# Side-chain edits in a minibinder against an Actinomycetota monooxygenase

The target was a monooxygenase from Actinomycetota, possibly a single domain of the enzyme, and the binder was a helical protein of 71 residues.

Target sequence: MERLTPDAFRDVLGHFASGVTVVAALDEDTGEPVGLACQSFASLSLEPPLVLLCVAKSSTSWPRVRRAGRFGVSILADDQRAVCAAVGRSGPDKFRDVRWEPTGGGAVRVEGALATVDCELYAVHEAGDHWIVTARVLAVTARDGGNPLLYFRSAYATGEFT

Starting binder sequence: GDEEEIKRLKKEIVALTKELIKEAKRKGFSEDMLNYLRQVLREVPTASLSELRKMKKIMAYLLGRVKKDPR

The site comprised target strands and loops running from Leu26 to Pro33 and from around Val98 to Glu111. It mixed charged side chains with nonpolar surfaces such as Trp100 and Pro102. All structures and binding effects were predictions from modelled interfaces, and none was measured.

## 1. Asp32 and Lys57

With methionine in place of binder Asp32 and alanine in place of Lys57, predicted recognition of the target was poorer than in the starting design. Asp32, in helix 2, had formed a salt bridge with target Arg109, and Lys57, in helix 3, had hydrogen-bonded to the backbone of target Asp29. Neither replacement could supply that chemistry, and the binder could not be placed reliably. Either edit may have been responsible.

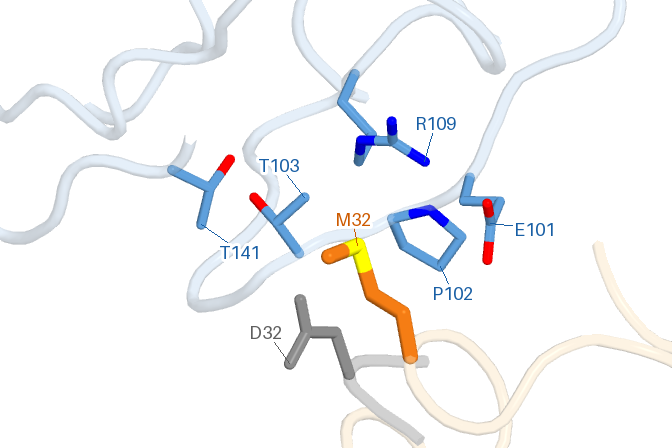
Methionine (orange) in place of binder Asp32 (gray), with target residues in blue, including Glu101 and Arg109. Dashes in these pictures mark polar contacts in a single prediction; the text follows the consensus of the predictions, so the two can differ.

## 2. Arg65

Following the introduction of isoleucine in place of binder Arg65, the complex showed greatly impaired predicted binding. The helix 3 arginine had rested against target Trp100 and hydrogen-bonded to the backbone of Phe95 and Val98. The variant's position was uncertain, plausibly because isoleucine is shorter and has no side-chain donor.

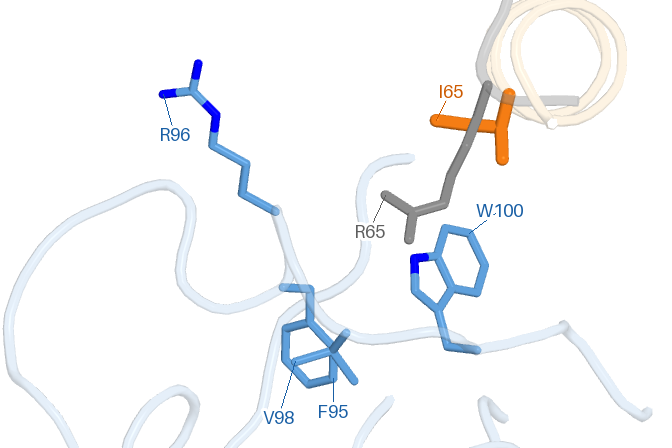
Isoleucine in place of binder Arg65, with target Phe95, Val98 and Trp100.

## 3. Arg71

For glutamine in place of binder Arg71, the model expected binding to fall. This terminal arginine had formed salt bridges with target Glu101 and Glu111, although it lay near the like-charged Arg99. No dependable arrangement emerged with neutral glutamine, suggesting that the attraction had outweighed the repulsion.

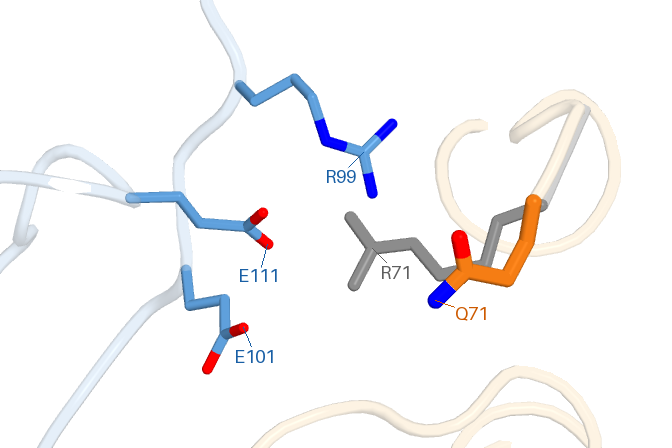
Glutamine in place of binder Arg71, with target Arg99, Glu101 and Glu111.

## 4. Ile58

Leucine in place of binder Ile58 sharply weakened predicted binding. The isoleucine, in helix 3, had lain against target Gly31, and the variant could not be docked with certainty. That contact did not explain so large an effect from exchanging isomers.

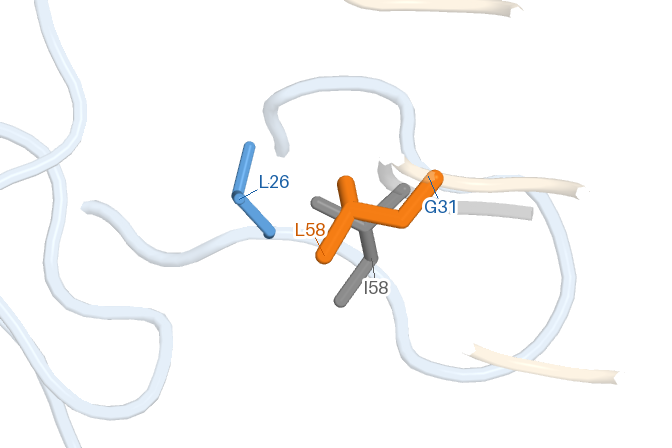
Leucine in place of binder Ile58, with target Leu26 and Gly31.

## 5. Phe29

In the variant with isoleucine in place of binder Phe29, modelled recognition was poorer than in the starting design. The loop phenylalanine had contacted target Glu101, whereas isoleucine made no persistent contact. Binder Ser30 also lost its backbone hydrogen bond to Glu101 and its bond to target Arg109, and binder Asp32 no longer packed against Arg109. Binder Lys57 gained packing against target Asp29. The ring may have helped to position its loop.

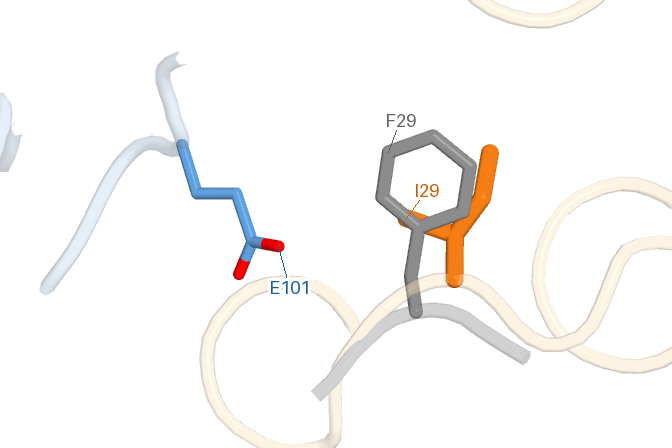
Isoleucine in place of binder Phe29, with target Glu101.

## 6. Phe29 and Tyr36

With tyrosine in place of binder Phe29 and asparagine in place of Tyr36, the complex showed severely impaired predicted binding. Phe29 had met target Glu101, while Tyr36, in helix 2, had covered target Pro102 and Thr103. The binding geometry was unresolved. Losing a broad ring over the proline may have been costly, but the added hydroxyl at position 29 could also have contributed.

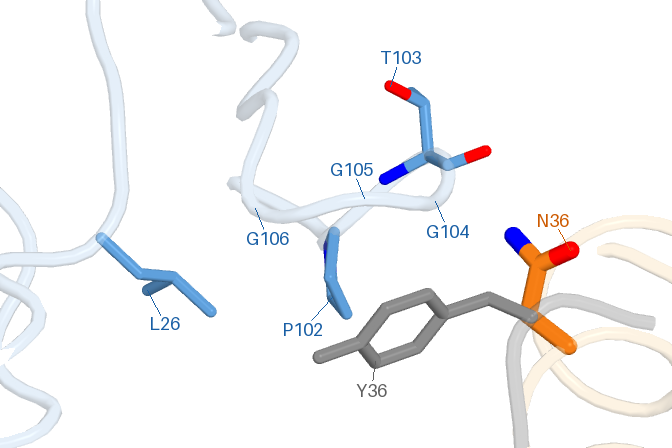
Asparagine in place of binder Tyr36, with target Leu26 and Pro102 to Gly106.

## 7. Phe29 and Arg71

For tryptophan in place of binder Phe29 and asparagine in place of Arg71, the model expected binding to fall steeply. The edits enlarged the ring beside target Glu101 and removed the charge that had paired with Glu101 and Glu111. No reliable complex resulted, and the effects of bulk and charge could not be separated.

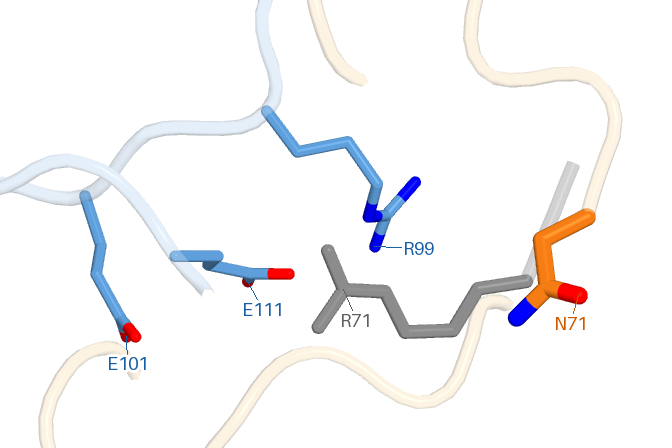
Asparagine in place of binder Arg71, with target Arg99, Glu101 and Glu111.

## 8. Tyr61

Phenylalanine in place of binder Tyr61 had little effect on predicted binding. Both rings, projecting from helix 3, lay against target Gly31, Glu32, Pro33 and Trp100, so the hydroxyl appeared dispensable. The edit was not retained, and the starting binder remained the best design so far.

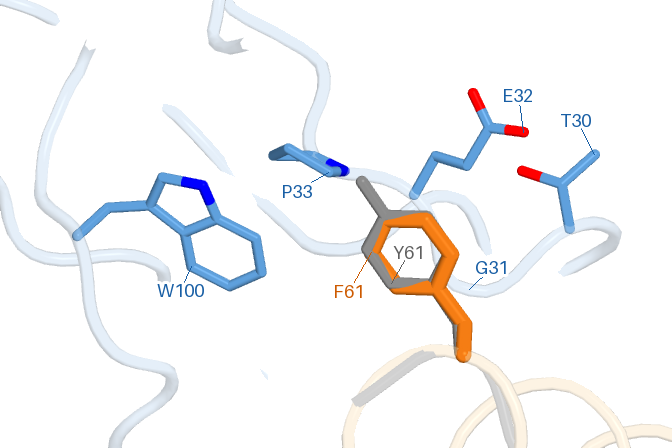
Phenylalanine in place of binder Tyr61, with target Thr30 to Pro33 and Trp100.

## 9. Phe29 and Arg71

In the variant with isoleucine in place of binder Phe29 and tyrosine in place of Arg71, predicted recognition was much poorer than in the best design so far. Its placement was uncertain. The isoleucine alone had cost less in design 5, suggesting an added penalty from tyrosine, which could not form salt bridges with target Glu101 and Glu111.

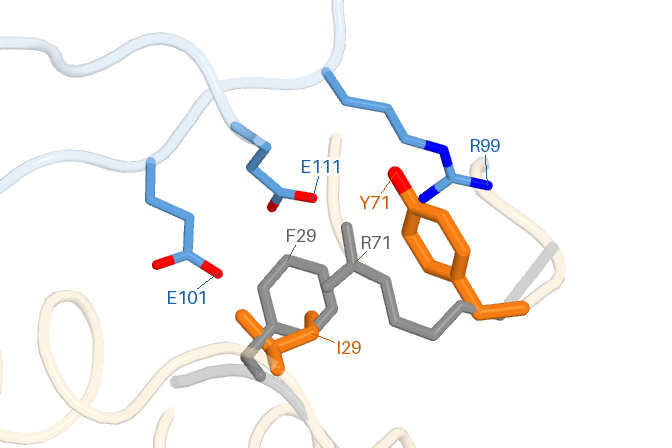
Tyrosine in place of binder Arg71 and isoleucine in place of Phe29, overlaid on the earlier design's pose, with target Arg99, Glu101 and Glu111.

## 10. Ser30 and Arg71

Following the introduction of alanine in place of binder Ser30 and tyrosine in place of Arg71, computed binding was heavily impaired. The loop serine had hydrogen-bonded to target Glu101 and Arg109. Removing its hydroxyl together with the terminal charge probably deprived Glu101 of polar partners, although the model settled on no clear arrangement.

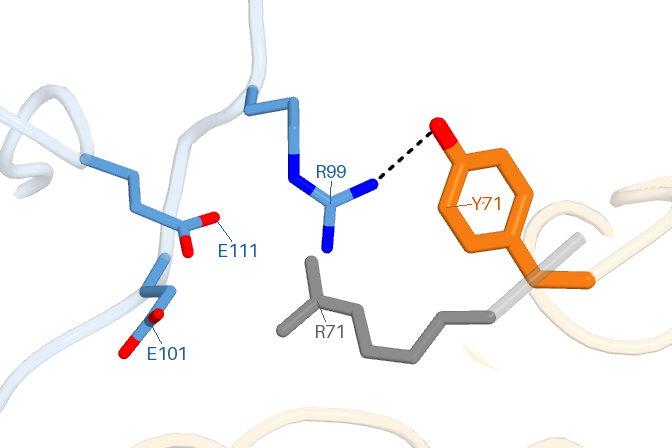
Tyrosine in place of binder Arg71, with target Arg99, Glu101 and Glu111.

## 11. Phe29 and Ser30

For isoleucine in place of binder Phe29 and glycine in place of Ser30, the model expected binding to fall. Isoleucine again lacked a lasting contact, and glycine only grazed target Glu101, where serine had hydrogen-bonded. Binder Asp32 moved against Glu101, and Met33 exchanged its packing there for a backbone hydrogen bond. Binder Lys57 traded its hydrogen bond to target Asp29 for packing, and binder Leu62 left target Pro102. These rearrangements apparently did not compensate for the altered loop.

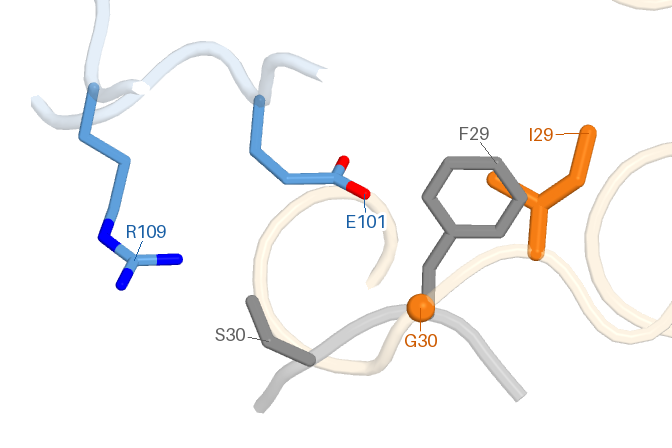
Glycine in place of binder Ser30 and isoleucine in place of Phe29, with target Glu101 and Arg109.

## 12. Leu62 and Pro70

Threonine in place of binder Leu62, together with asparagine in place of Pro70, improved predicted binding. The helix 3 leucine had touched target Trp100 and Pro102, whereas the smaller threonine touched only Pro102. Neither residue at loop position 70 engaged the target consistently. Binder Tyr36 gained contact with target Gly104, while binder Ser30 lost its hydrogen bond to target Arg109. The binder may have settled differently, but the contacts did not clearly explain the gain. Both edits were carried forward.

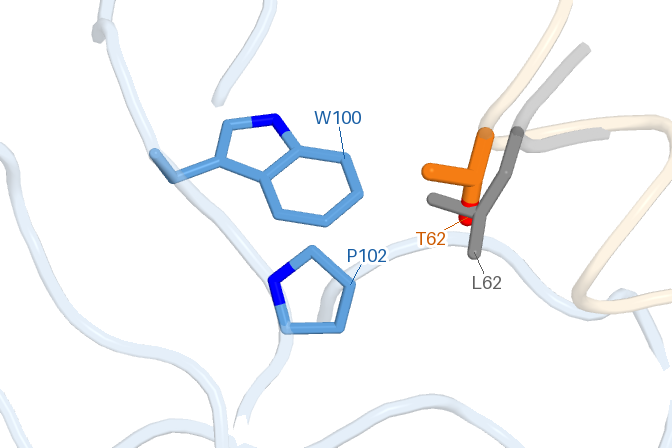
Threonine in place of binder Leu62, with target Trp100 and Pro102.

## 13. Tyr36 and Arg71

With histidine in place of binder Tyr36 and tyrosine in place of Arg71, modelled recognition was far poorer than in the best design so far. There, Tyr36 had spanned target Pro102 to Gly106, and Arg71 had paired with target Glu111. The variant could not be positioned with confidence. The smaller, more polar ring may have covered that stretch poorly, but every design containing Tyr71 had fared badly, so histidine's role was unclear.

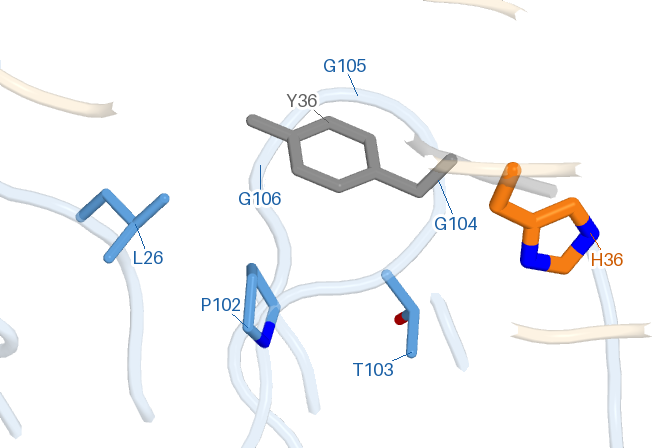
Histidine in place of binder Tyr36, overlaid on the earlier design's pose, with target Leu26 and Pro102 to Gly106.

## 14. Gln39 and Arg65

Following the introduction of glutamate in place of binder Gln39 and tyrosine in place of Arg65, the complex showed greatly improved predicted binding. Position 39, in helix 2, had no stable contact before or after. Tyr65 kept arginine's packing against target Trp100 and hydrogen-bonded to that residue's backbone instead of those of Phe95 and Val98. Unlike the isoleucine of design 2, tyrosine offered both reach and a donor. This may explain the gain, although neither edit was tested alone. Both were retained.

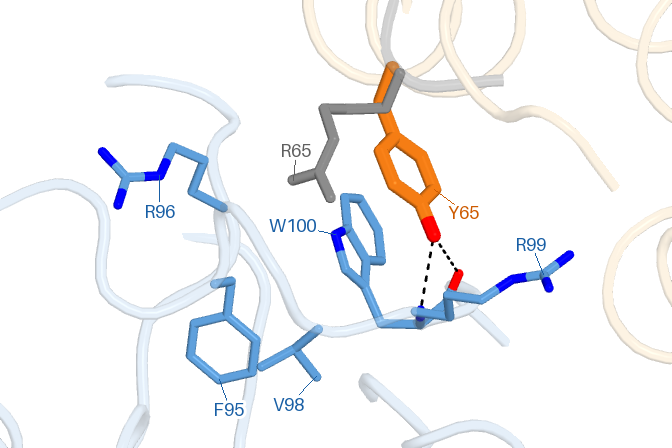
Tyrosine in place of binder Arg65, with target Phe95, Val98 and Trp100.

## 15. Ile58

For lysine in place of binder Ile58, the model expected binding to rise. Lysine preserved the packing that isoleucine made against target Leu26 and Gly31 in the best design so far, and added packing and a salt bridge with Glu28. Its charged tip, which the leucine of design 4 lacked, probably suited this acidic loop. Although binder Lys57 lost its hydrogen bond to target Asp29, the edit was carried forward.

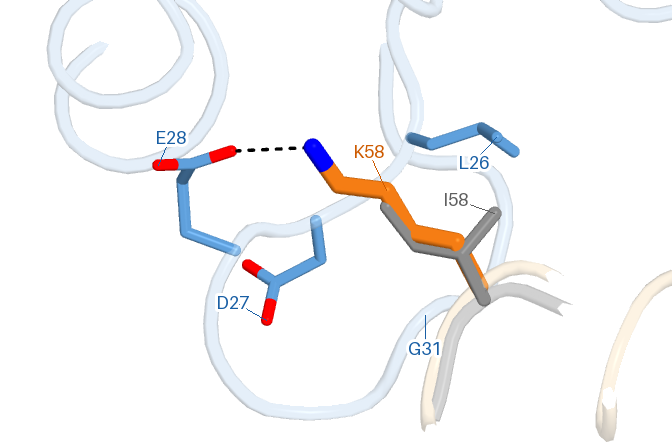
Lysine in place of binder Ile58, with target Leu26, Asp27, Glu28 and Gly31.

## 16. Met33 and Lys54

Phenylalanine in place of binder Met33, together with tyrosine in place of Lys54, greatly weakened predicted binding. Phe33, in helix 2, kept methionine's contacts with target Glu101 and Pro102. Tyr54, in helix 3, still touched target Glu28, but the salt bridges to it from both Lys54 and Lys58 were gone, as was the packing of Lys58 against it. New hydrogen bonds from binder Ser30, Glu39 and Lys57 to target Arg109, Gly105 and Asp29, respectively, did not compensate. Lost charge pairing or a poor fit of the rigid Phe33 may have been responsible.

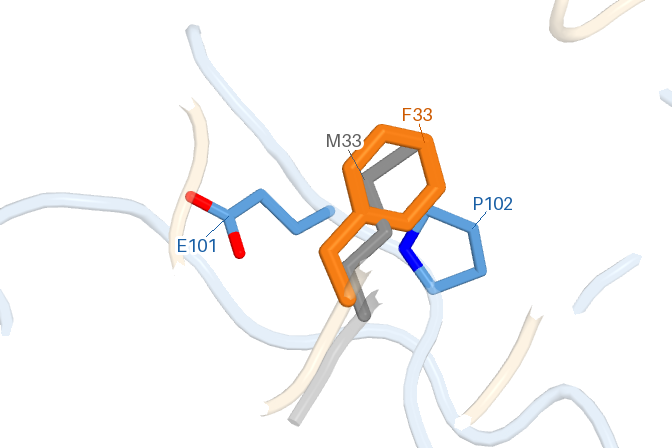
Phenylalanine in place of binder Met33, with target Glu101 and Pro102.

## 17. Lys54 and Lys57

With proline in place of binder Lys54 and threonine in place of Lys57, predicted recognition was about equal to that of the best design so far. Proline touched target Glu28 without a salt bridge. Lys57 had rested against target Asp29 and Thr30, whereas threonine only brushed Glu28 to Gly31. Both lysines thus seemed replaceable with Lys58 present, so losing the Lys54 charge was unlikely to explain design 16 alone. Neither edit was kept.

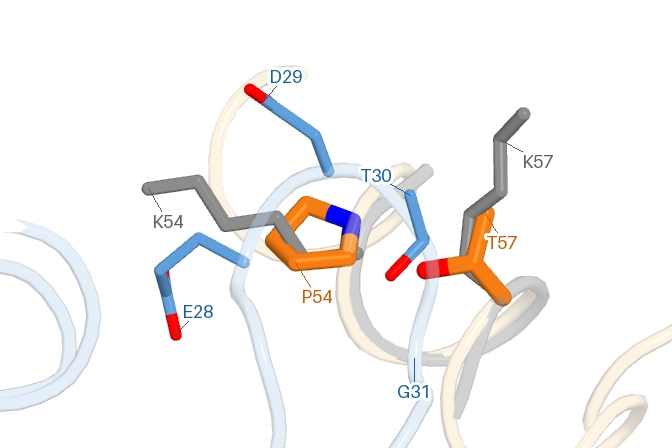
Threonine in place of binder Lys57 and proline in place of Lys54, with target Glu28 to Gly31.

## What the predictions favored

Design 15 was the best overall, with a confidently modelled interface and much stronger predicted binding than the start. It combined Glu39, Lys58, Thr62, Tyr65 and Asn70.

Final binder sequence: GDEEEIKRLKKEIVALTKELIKEAKRKGFSEDMLNYLREVLREVPTASLSELRKMKKKMAYTLGYVKKDNR

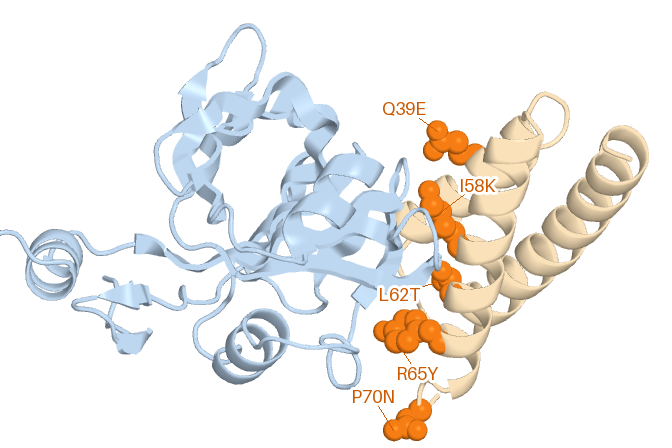
The final complex, with the target pale blue, the binder pale orange and side chains that differ from the start as orange spheres.

On helix 3, the predictions favored lysine at binder position 58 to pair with target Glu28, and either tyrosine or phenylalanine at 61 against target Gly31 to Pro33 and Trp100. Position 65 appeared to need a long side chain able to pack against Trp100 and hydrogen-bond to the target backbone, with tyrosine in the best design. A small threonine sufficed at 62 beside target Pro102.

Elsewhere, they favored keeping binder Phe29, Ser30 and Met33 around target Glu101, the ring of Tyr36 across target Pro102 to Gly106, and acidic Asp32 and Asp69 opposite target Arg109 and Arg99. Support for these residues, apart from Phe29, came only from contacts or combined edits.

The predictions argued against leucine at 58, isoleucine at 29 or 65, and combining Phe33 with Tyr54. Neutral replacements for Arg71 were also best avoided: every design carrying one had weaker predicted binding, even though this arginine was not among the final design's contacts.